# Substitutions in a nanobody designed against RsfS

The surface this nanobody covers on RsfS, the ribosomal silencing factor of Anaplasma marginale, is a face of beta strands and the helices beside it. It mixes aromatic and aliphatic side chains with some polar and acidic ones.

Target sequence: MFGGFSVPGYTELKDSVVAVLDEHSASDIVVLDVAGRCQLTEHMIIASGNSSTHVKSLVEHIKKKVSKSGKVLVEGLRDGNWVVISMEGVIVHIFRPEVRSYYRLEELWSHSSRESAQCAGA

Starting nanobody: QVQLQESGGGLVQPGGSLRLSCIASGRTEGIMLIGWFRQVPGKERTFVSGILWFIGVTYYVNSVKGRFTISRDRAKNTVYLQMNSLKPEDTAVYYCAADDSSSPKRYWGQGTQVTVSS

Folding the sequences together gives this model.
Amino acid sequence: MFGGFSVPGYTELKDSVVAVLDEHSASDIVVLDVAGRCQLTEHMIIASGNSSTHVKSLVEHIKKKVSKSGKVLVEGLRDGNWVVISMEGVIVHIFRPEVRSYYRLEELWSHSSRESAQCAGA
Amino acid sequence: QVQLQESGGGLVQPGGSLRLSCIASGRTEGIMLIGWFRQVPGKERTFVSGILWFIGVTYYVNSVKGRFTISRDRAKNTVYLQMNSLKPEDTAVYYCAADDSSSPKRYWGQGTQVTVSS
Repeated sequence: MFGGFSVPGYTELKDSVVAVLDEHSASDIVVLDVAGRCQLTEHMIIASGNSSTHVKSLVEHIKKKVSKSGKVLVEGLRDGNWVVISMEGVIVHIFRPEVRSYYRLEELWSHSSRESAQCAGA
Repeated sequence: QVQLQESGGGLVQPGGSLRLSCIASGRTEGIMLIGWFRQVPGKERTFVSGILWFIGVTYYVNSVKGRFTISRDRAKNTVYLQMNSLKPEDTAVYYCAADDSSSPKRYWGQGTQVTVSS
């Protein structure tokens, strides 16, 4: 049983991406449930790869895993410092650790402070 | 390597509207996120709104959600912030910022003053 995911859903897709990241040794995997705060996506995943080559490899594995999920957009792949993968219901950020620390994007999204950022669709 | 030029600030009454623009130039191919921060004298710059440049996902702090709208025109390398229902607490210098993946650095514009006052 798929843990209640027998219908196509963004949670099942999120779980698949997390599994790929874990399987291929991504570090510091954070999943943010942004449903209700973001119109375009329900899940945001943030993870680190230990080098630009590792980041690119993680992206390739994710793309292969989700190849049937319709539109998959990838940006930032050339440099391998910060790659964004967008698919329906799920956005993935893969960083080198020092780049992740510099931008601190998850602090904007993960805290429940009065000034926490929220996302919305265009 | 990335230059940002803001415009559109000014003086408005409470309840009024302004539209800020930010034009990015230079080596813009690595830009992942462009957005707006604001600063009140004596305080740190705080995030207001941002947009993932290619994907178009937008972000807002709670205090501006529903009143401010960020958008972009990729052909013109321009990001806009439409600010409606302005309040005196929105008074600040507004800075455009861009986060670049090829050179991990946050680039800043020079800022544009927004003053909301009777």

All structures and effects here are computed, not measured, and come from a model's assessment of the predicted interface. Each mutant is built on the running best and compared with it. Numbering is sequential along each chain, with no antibody scheme, and substitutions are always in the binder.

## M to L at position 32, I to L at position 55

Binder M32 in CDR1 lies against target E75, G76, W82 and V84, while I55 in CDR2 rests on target V84 and S86. Assuming the binder acquires both leucines, the complex is predicted to be far less stable. The model cannot place this mutant reliably. Both residues stay hydrophobic, so shape may matter, but their effects cannot be separated.

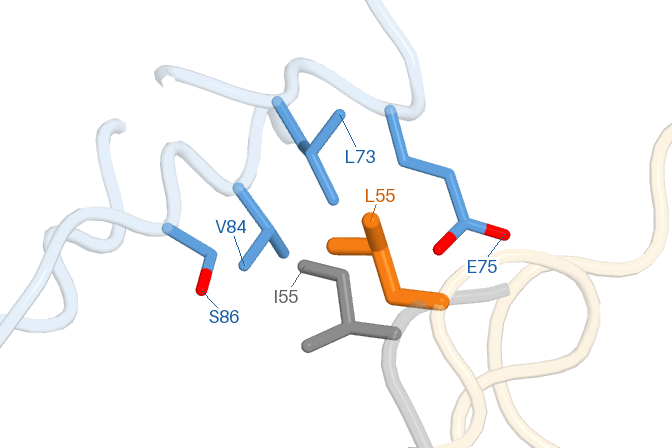
I to L at position 55 near target E75, V84 and S86, with the old side chain gray, the new one orange and target residues blue. Here and below, any dashes link polar atoms that lie close in one sampled model; only those that persist from model to model count as bonds in the text.

## M to S at position 32

This mutant changes only the methionine spanning target E75, G76, W82 and V84. In the computational screen, serine is predicted to weaken binding sharply. No dependable arrangement emerges. A short, polar side chain probably cannot cover the surface that a long, flexible methionine does.

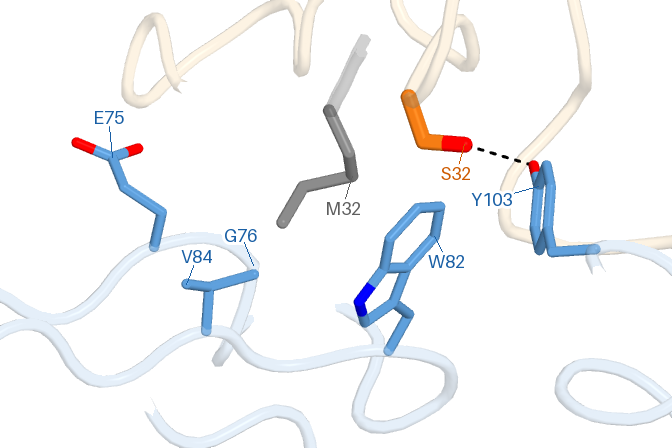
M to S at position 32, with target E75, G76, W82 and V84.

## P to R at position 104

Binder P104 in CDR3 touches target V99. The predicted outcome of arginine here is an essentially unchanged complex, so the starting design remains the running best. R104 keeps the V99 contact, reaches target N81 and forms a salt bridge with target E98. It also sits close to the positively charged target R96, which may cancel those gains.

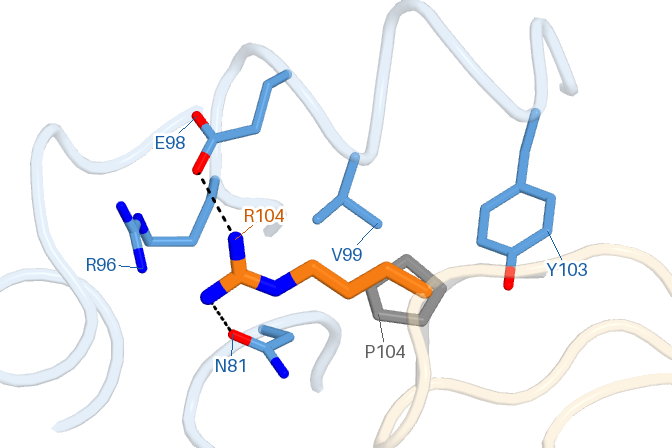
P to R at position 104, with target N81, R96, E98 and V99.

## S to F at position 101, R to K at position 106

In CDR3, binder S101 makes a backbone hydrogen bond to target N81. Binder R106 makes one to target Y102 and leans on target Y103. With both substitutions, the complex is expected to be much less stable. The model finds no trustworthy fit. Phenylalanine may crowd the loop, or lysine may be a poor stand-in for arginine's flat guanidinium group.

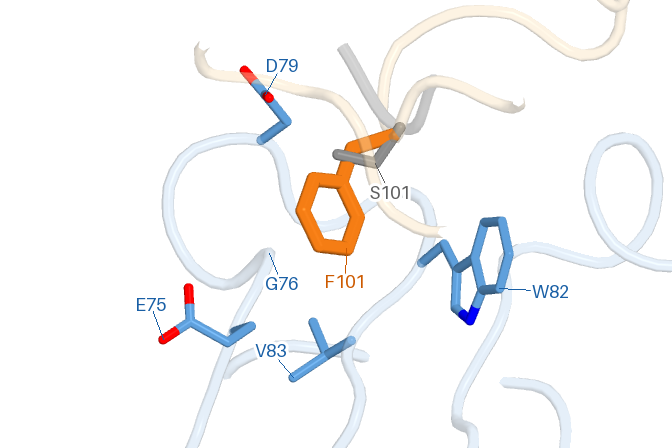
S to F at position 101, overlaid on the earlier design's pose, near target G76, D79 and W82.

## Y to R at position 59

Binder Y59 in CDR2 nestles against target M44, W109 and C119. The screen predicts weaker binding with arginine. The binder repositions, and R59 hydrogen-bonds to the backbone of target L108 while touching L108, W109 and S112. Binder V57 gains target W109, and binder I55 trades target V84 for I91. These new contacts apparently do not make up for losing an aromatic ring beside target M44.

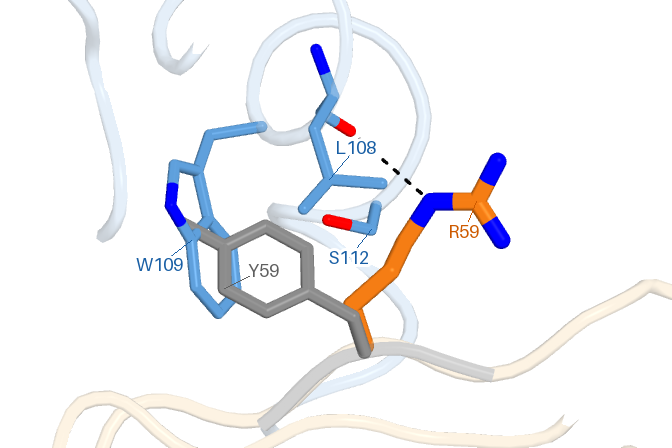
Y to R at position 59, with the old binder overlaid on the new pose, near target L108, W109 and S112.

## D to V at position 99

Binder D99 in CDR3 sits against target W82 and Y103. The computed outcome of valine is a strongly destabilized complex, with no reliable placement of the binder. Aromatic neighbors might seem to invite a hydrophobic residue, but aspartate's shape or polarity may be needed, perhaps to organize the loop.

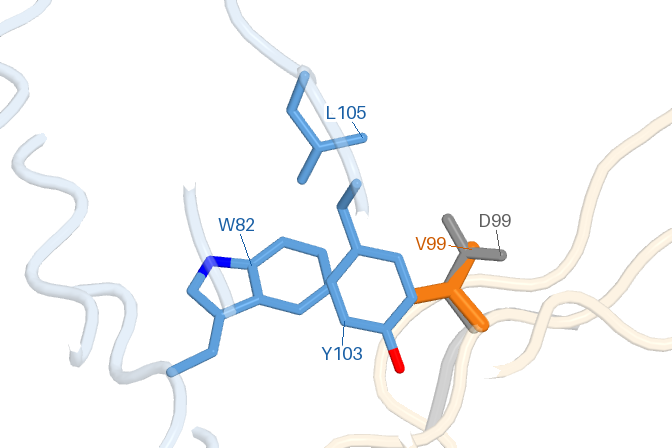
D to V at position 99, with target W82, Y103 and L105.

## L to I at position 33, I to V at position 55

Binder L33 in CDR1 only grazes target W82 and L105, while I55 contacts target V84 and S86. Given both substitutions, the modelled complex is less stable. I33 settles against target W82, but V55 merely brushes target L40, S86 and I91. The shorter side chain at 55 plausibly costs more than position 33 gains, though neither is tested alone.

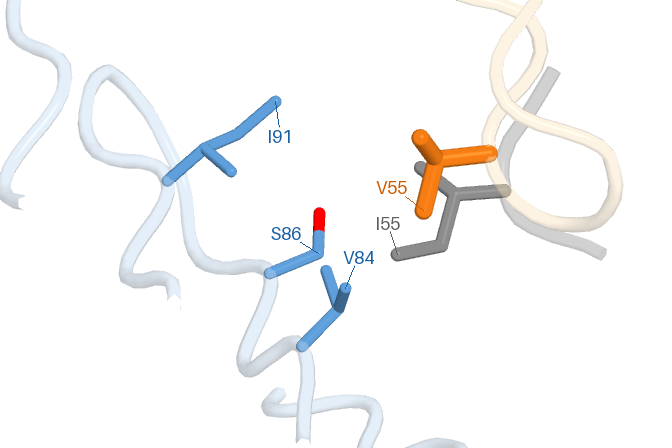
I to V at position 55, with target V84, S86 and I91.

## T to V at position 58, S to D at position 101

Binder T58 in CDR2 shares a backbone-to-backbone hydrogen bond with target A120, and the S101 backbone bonds to target N81. In the screen, this pair is predicted to weaken binding.

Both bonds survive, and V58 adds contact with target A120 and A122. Binder L33 gains target W82, and the backbones of binder F54 and I55 bond to target E75. However, D101 lies near the like-charged target D79, and binder D100 loses its backbone bond to target Y103. Repulsion is a reasonable suspect, although the valine could contribute.

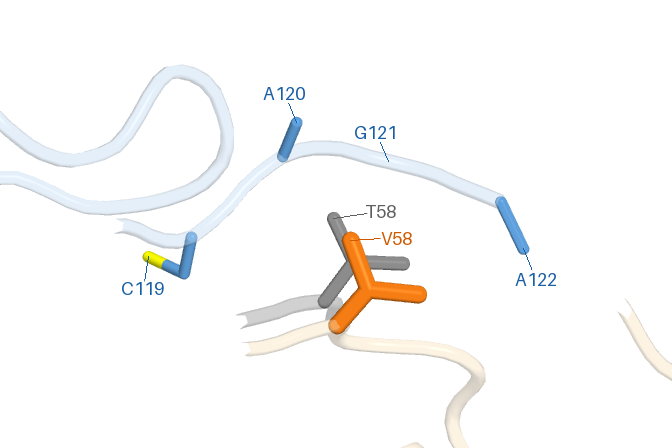
T to V at position 58, with target C119, A120 and A122.

## P to I at position 104

The binder's proline here contacts target V99. The predicted outcome of isoleucine is a more stable complex, and this mutant becomes the running best. I104 touches target N81 as well as V99. Arginine reached the same residues without a net gain, so isoleucine's advantage may lie in hydrophobic packing that brings no positive charge near target R96.

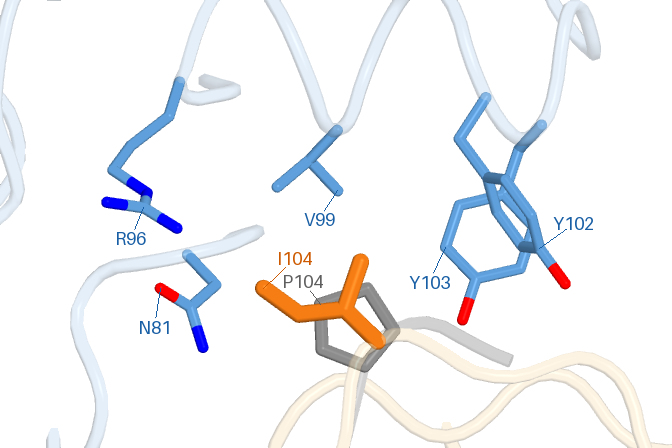
P to I at position 104, with target N81, R96, V99 and Y102.

## D to E at position 99

With I104 carried forward, binder D99 still lies against target W82 and Y103. Should it become glutamate, the complex is predicted to be far less stable. E99 keeps Y103 but loses W82, which binder L52 now touches. The charge is unchanged, so the extra methylene probably spoils a close geometric fit.

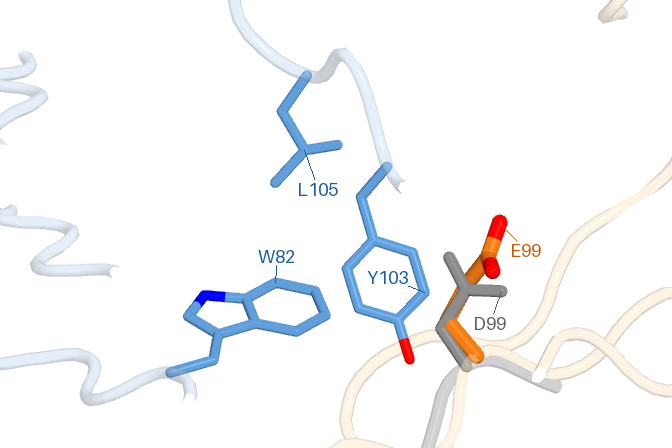
D to E at position 99, with target W82, Y103 and L105.

## I to P at position 55, I to D at position 104

Binder I55 covers target V84 and S86, and binder I104 meets target N81 and V99. The screen predicts much weaker binding for this mutant, and yields no credible pose. Proline could distort CDR2, while aspartate puts a charge beside a hydrophobic valine. Either might be enough.

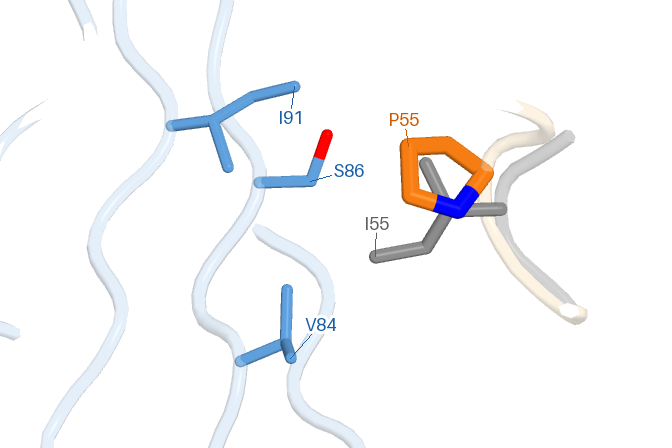
I to P at position 55, with target V84, S86 and I91.

## R to I at position 106

In the running best, binder R106 rests against target Y102 and bonds to it through its own backbone. The expected outcome of isoleucine is severe destabilization. The model cannot settle on a placement. Isoleucine could in principle make the same backbone bond, which suggests that the arginine side chain matters, either against the target's tyrosines or in shaping CDR3.

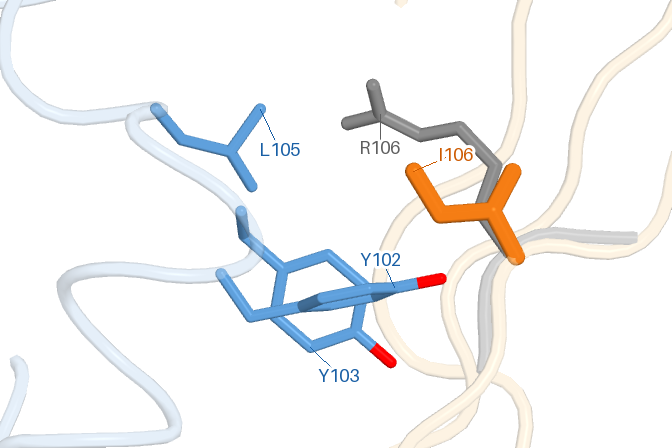
R to I at position 106, overlaid on the earlier design's pose, near target Y102, Y103 and L105.

## M to K at position 32, Y to W at position 59

Binder M32 spans target E75, G76, W82 and V84, and Y59 now contacts target M44 and W109. If the binder takes both substitutions, the complex is predicted to be much less stable. W59 keeps the tyrosine's partners and adds target C119, whereas K32 retains only W82. That points toward the lysine, consistent with the serine result, but does not clear the tryptophan.

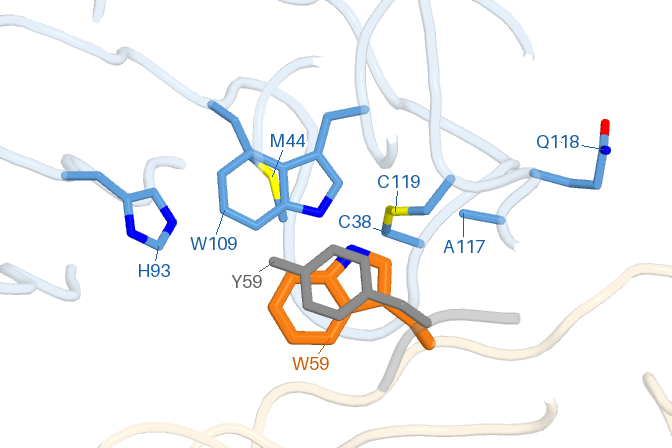
Y to W at position 59, with target M44, W109 and C119.

## F to R at position 54, S to T at position 101

Binder F54 in CDR2 lies against target E75. Binder S101 bonds through its backbone to target N81 and now also touches W82. In the screen, the pair is predicted to strengthen binding, and both substitutions join I104 in the running best.

R54 and T101 keep their predecessors' contacts, but the binder sits differently. Its L33 engages target W82 and L105, its I55 reaches target E75, and its M32 leaves target G76. Arginine may suit the acidic E75, although no salt bridge is modelled, and threonine's methyl group may help beside W82. Neither can be credited alone.

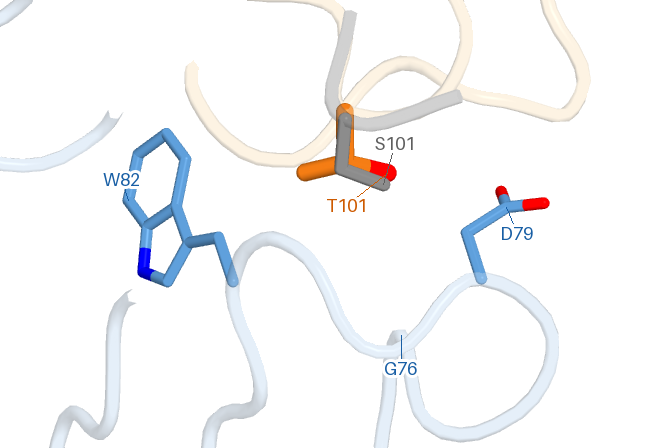
S to T at position 101, with target G76, D79 and W82.

## R to Y at position 106

Binder R106 has its backbone bond to target Y102 and lies along target Y103. The predicted outcome of tyrosine is a greatly destabilized complex, with no convincing pose. Neither a ring nor a branched hydrophobe replaces arginine, suggesting that its reach and guanidinium group matter. The lysine mutant fits this reading, though it carried a second substitution.

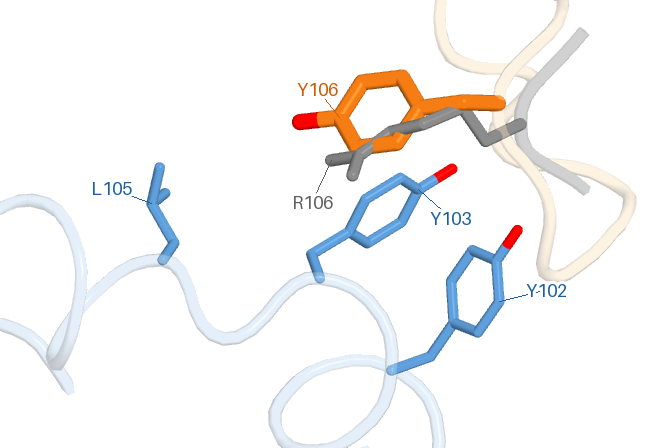
R to Y at position 106, with target Y102, Y103 and L105.

## D to N at position 99

Binder D99 again starts against target W82 and Y103. With asparagine, the complex is expected to be less stable, so the running best stands. The binder moves, N99 keeps only Y103, and binder L52 loses target H93. The penalty is milder than with valine or glutamate, suggesting that aspartate's size and charge both count. The contacts do not explain why the charge would help.

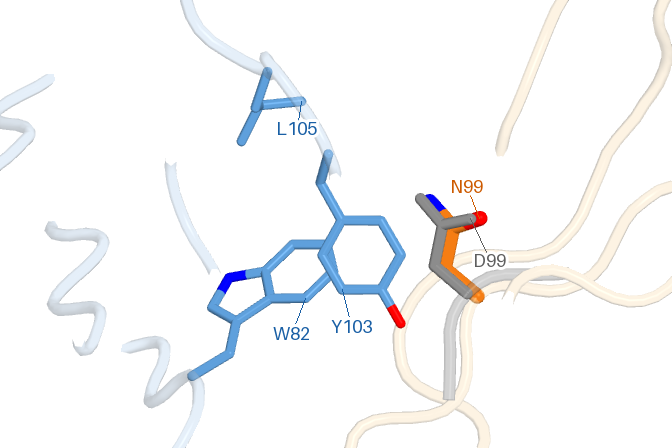
D to N at position 99, with target W82, Y103 and L105.

## The resulting design

The overall best carries F to R at position 54, S to T at position 101 and P to I at position 104. It is predicted to bind far better than the start, with moderate confidence in the modelled interface.

Final nanobody: QVQLQESGGGLVQPGGSLRLSCIASGRTEGIMLIGWFRQVPGKERTFVSGILWRIGVTYYVNSVKGRFTISRDRAKNTVYLQMNSLKPEDTAVYYCAADDTSSIKRYWGQGTQVTVSS

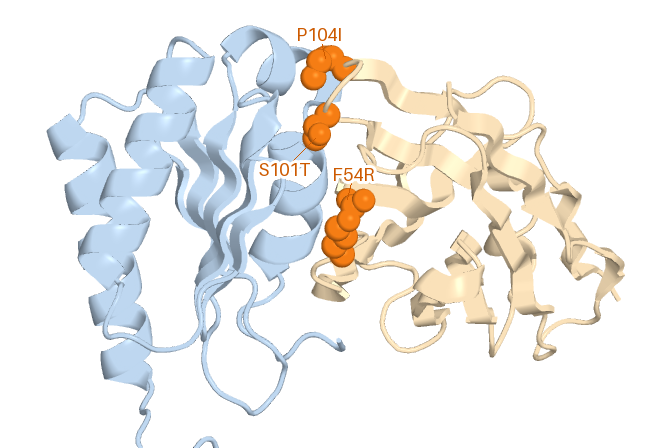
The whole final complex, with the target pale blue, the binder pale orange and side chains that differ from the start as orange spheres.

## What this target wants from a binder

On the target's strands, the predictions favor hydrophobic coverage: binder M32 over E75, W82 and V84, binder I55 over V84 and S86, and binder Y59 between M44 and the helical W109. Serine at 32 and arginine at 59 are each unfavorable alone. Every replacement at 55 loses too, but always alongside another substitution.

Around target W82, Y102 and Y103, the predictions favor keeping binder D99 and R106, along with the CDR3 backbone hydrogen bonds to target N81, Y102 and Y103. They also favor an aliphatic isoleucine at binder position 104 against target V99 and, as a pair, binder R54 beside target E75 with a small, neutral T101 beside target W82.

The predictions argue against even conservative swaps at binder position 99, and against hydrophobic replacements at 106. More tentatively, they discourage bulk or negative charge at 101, near target D79, and charge at 104, where even a salt bridge brings no predicted gain.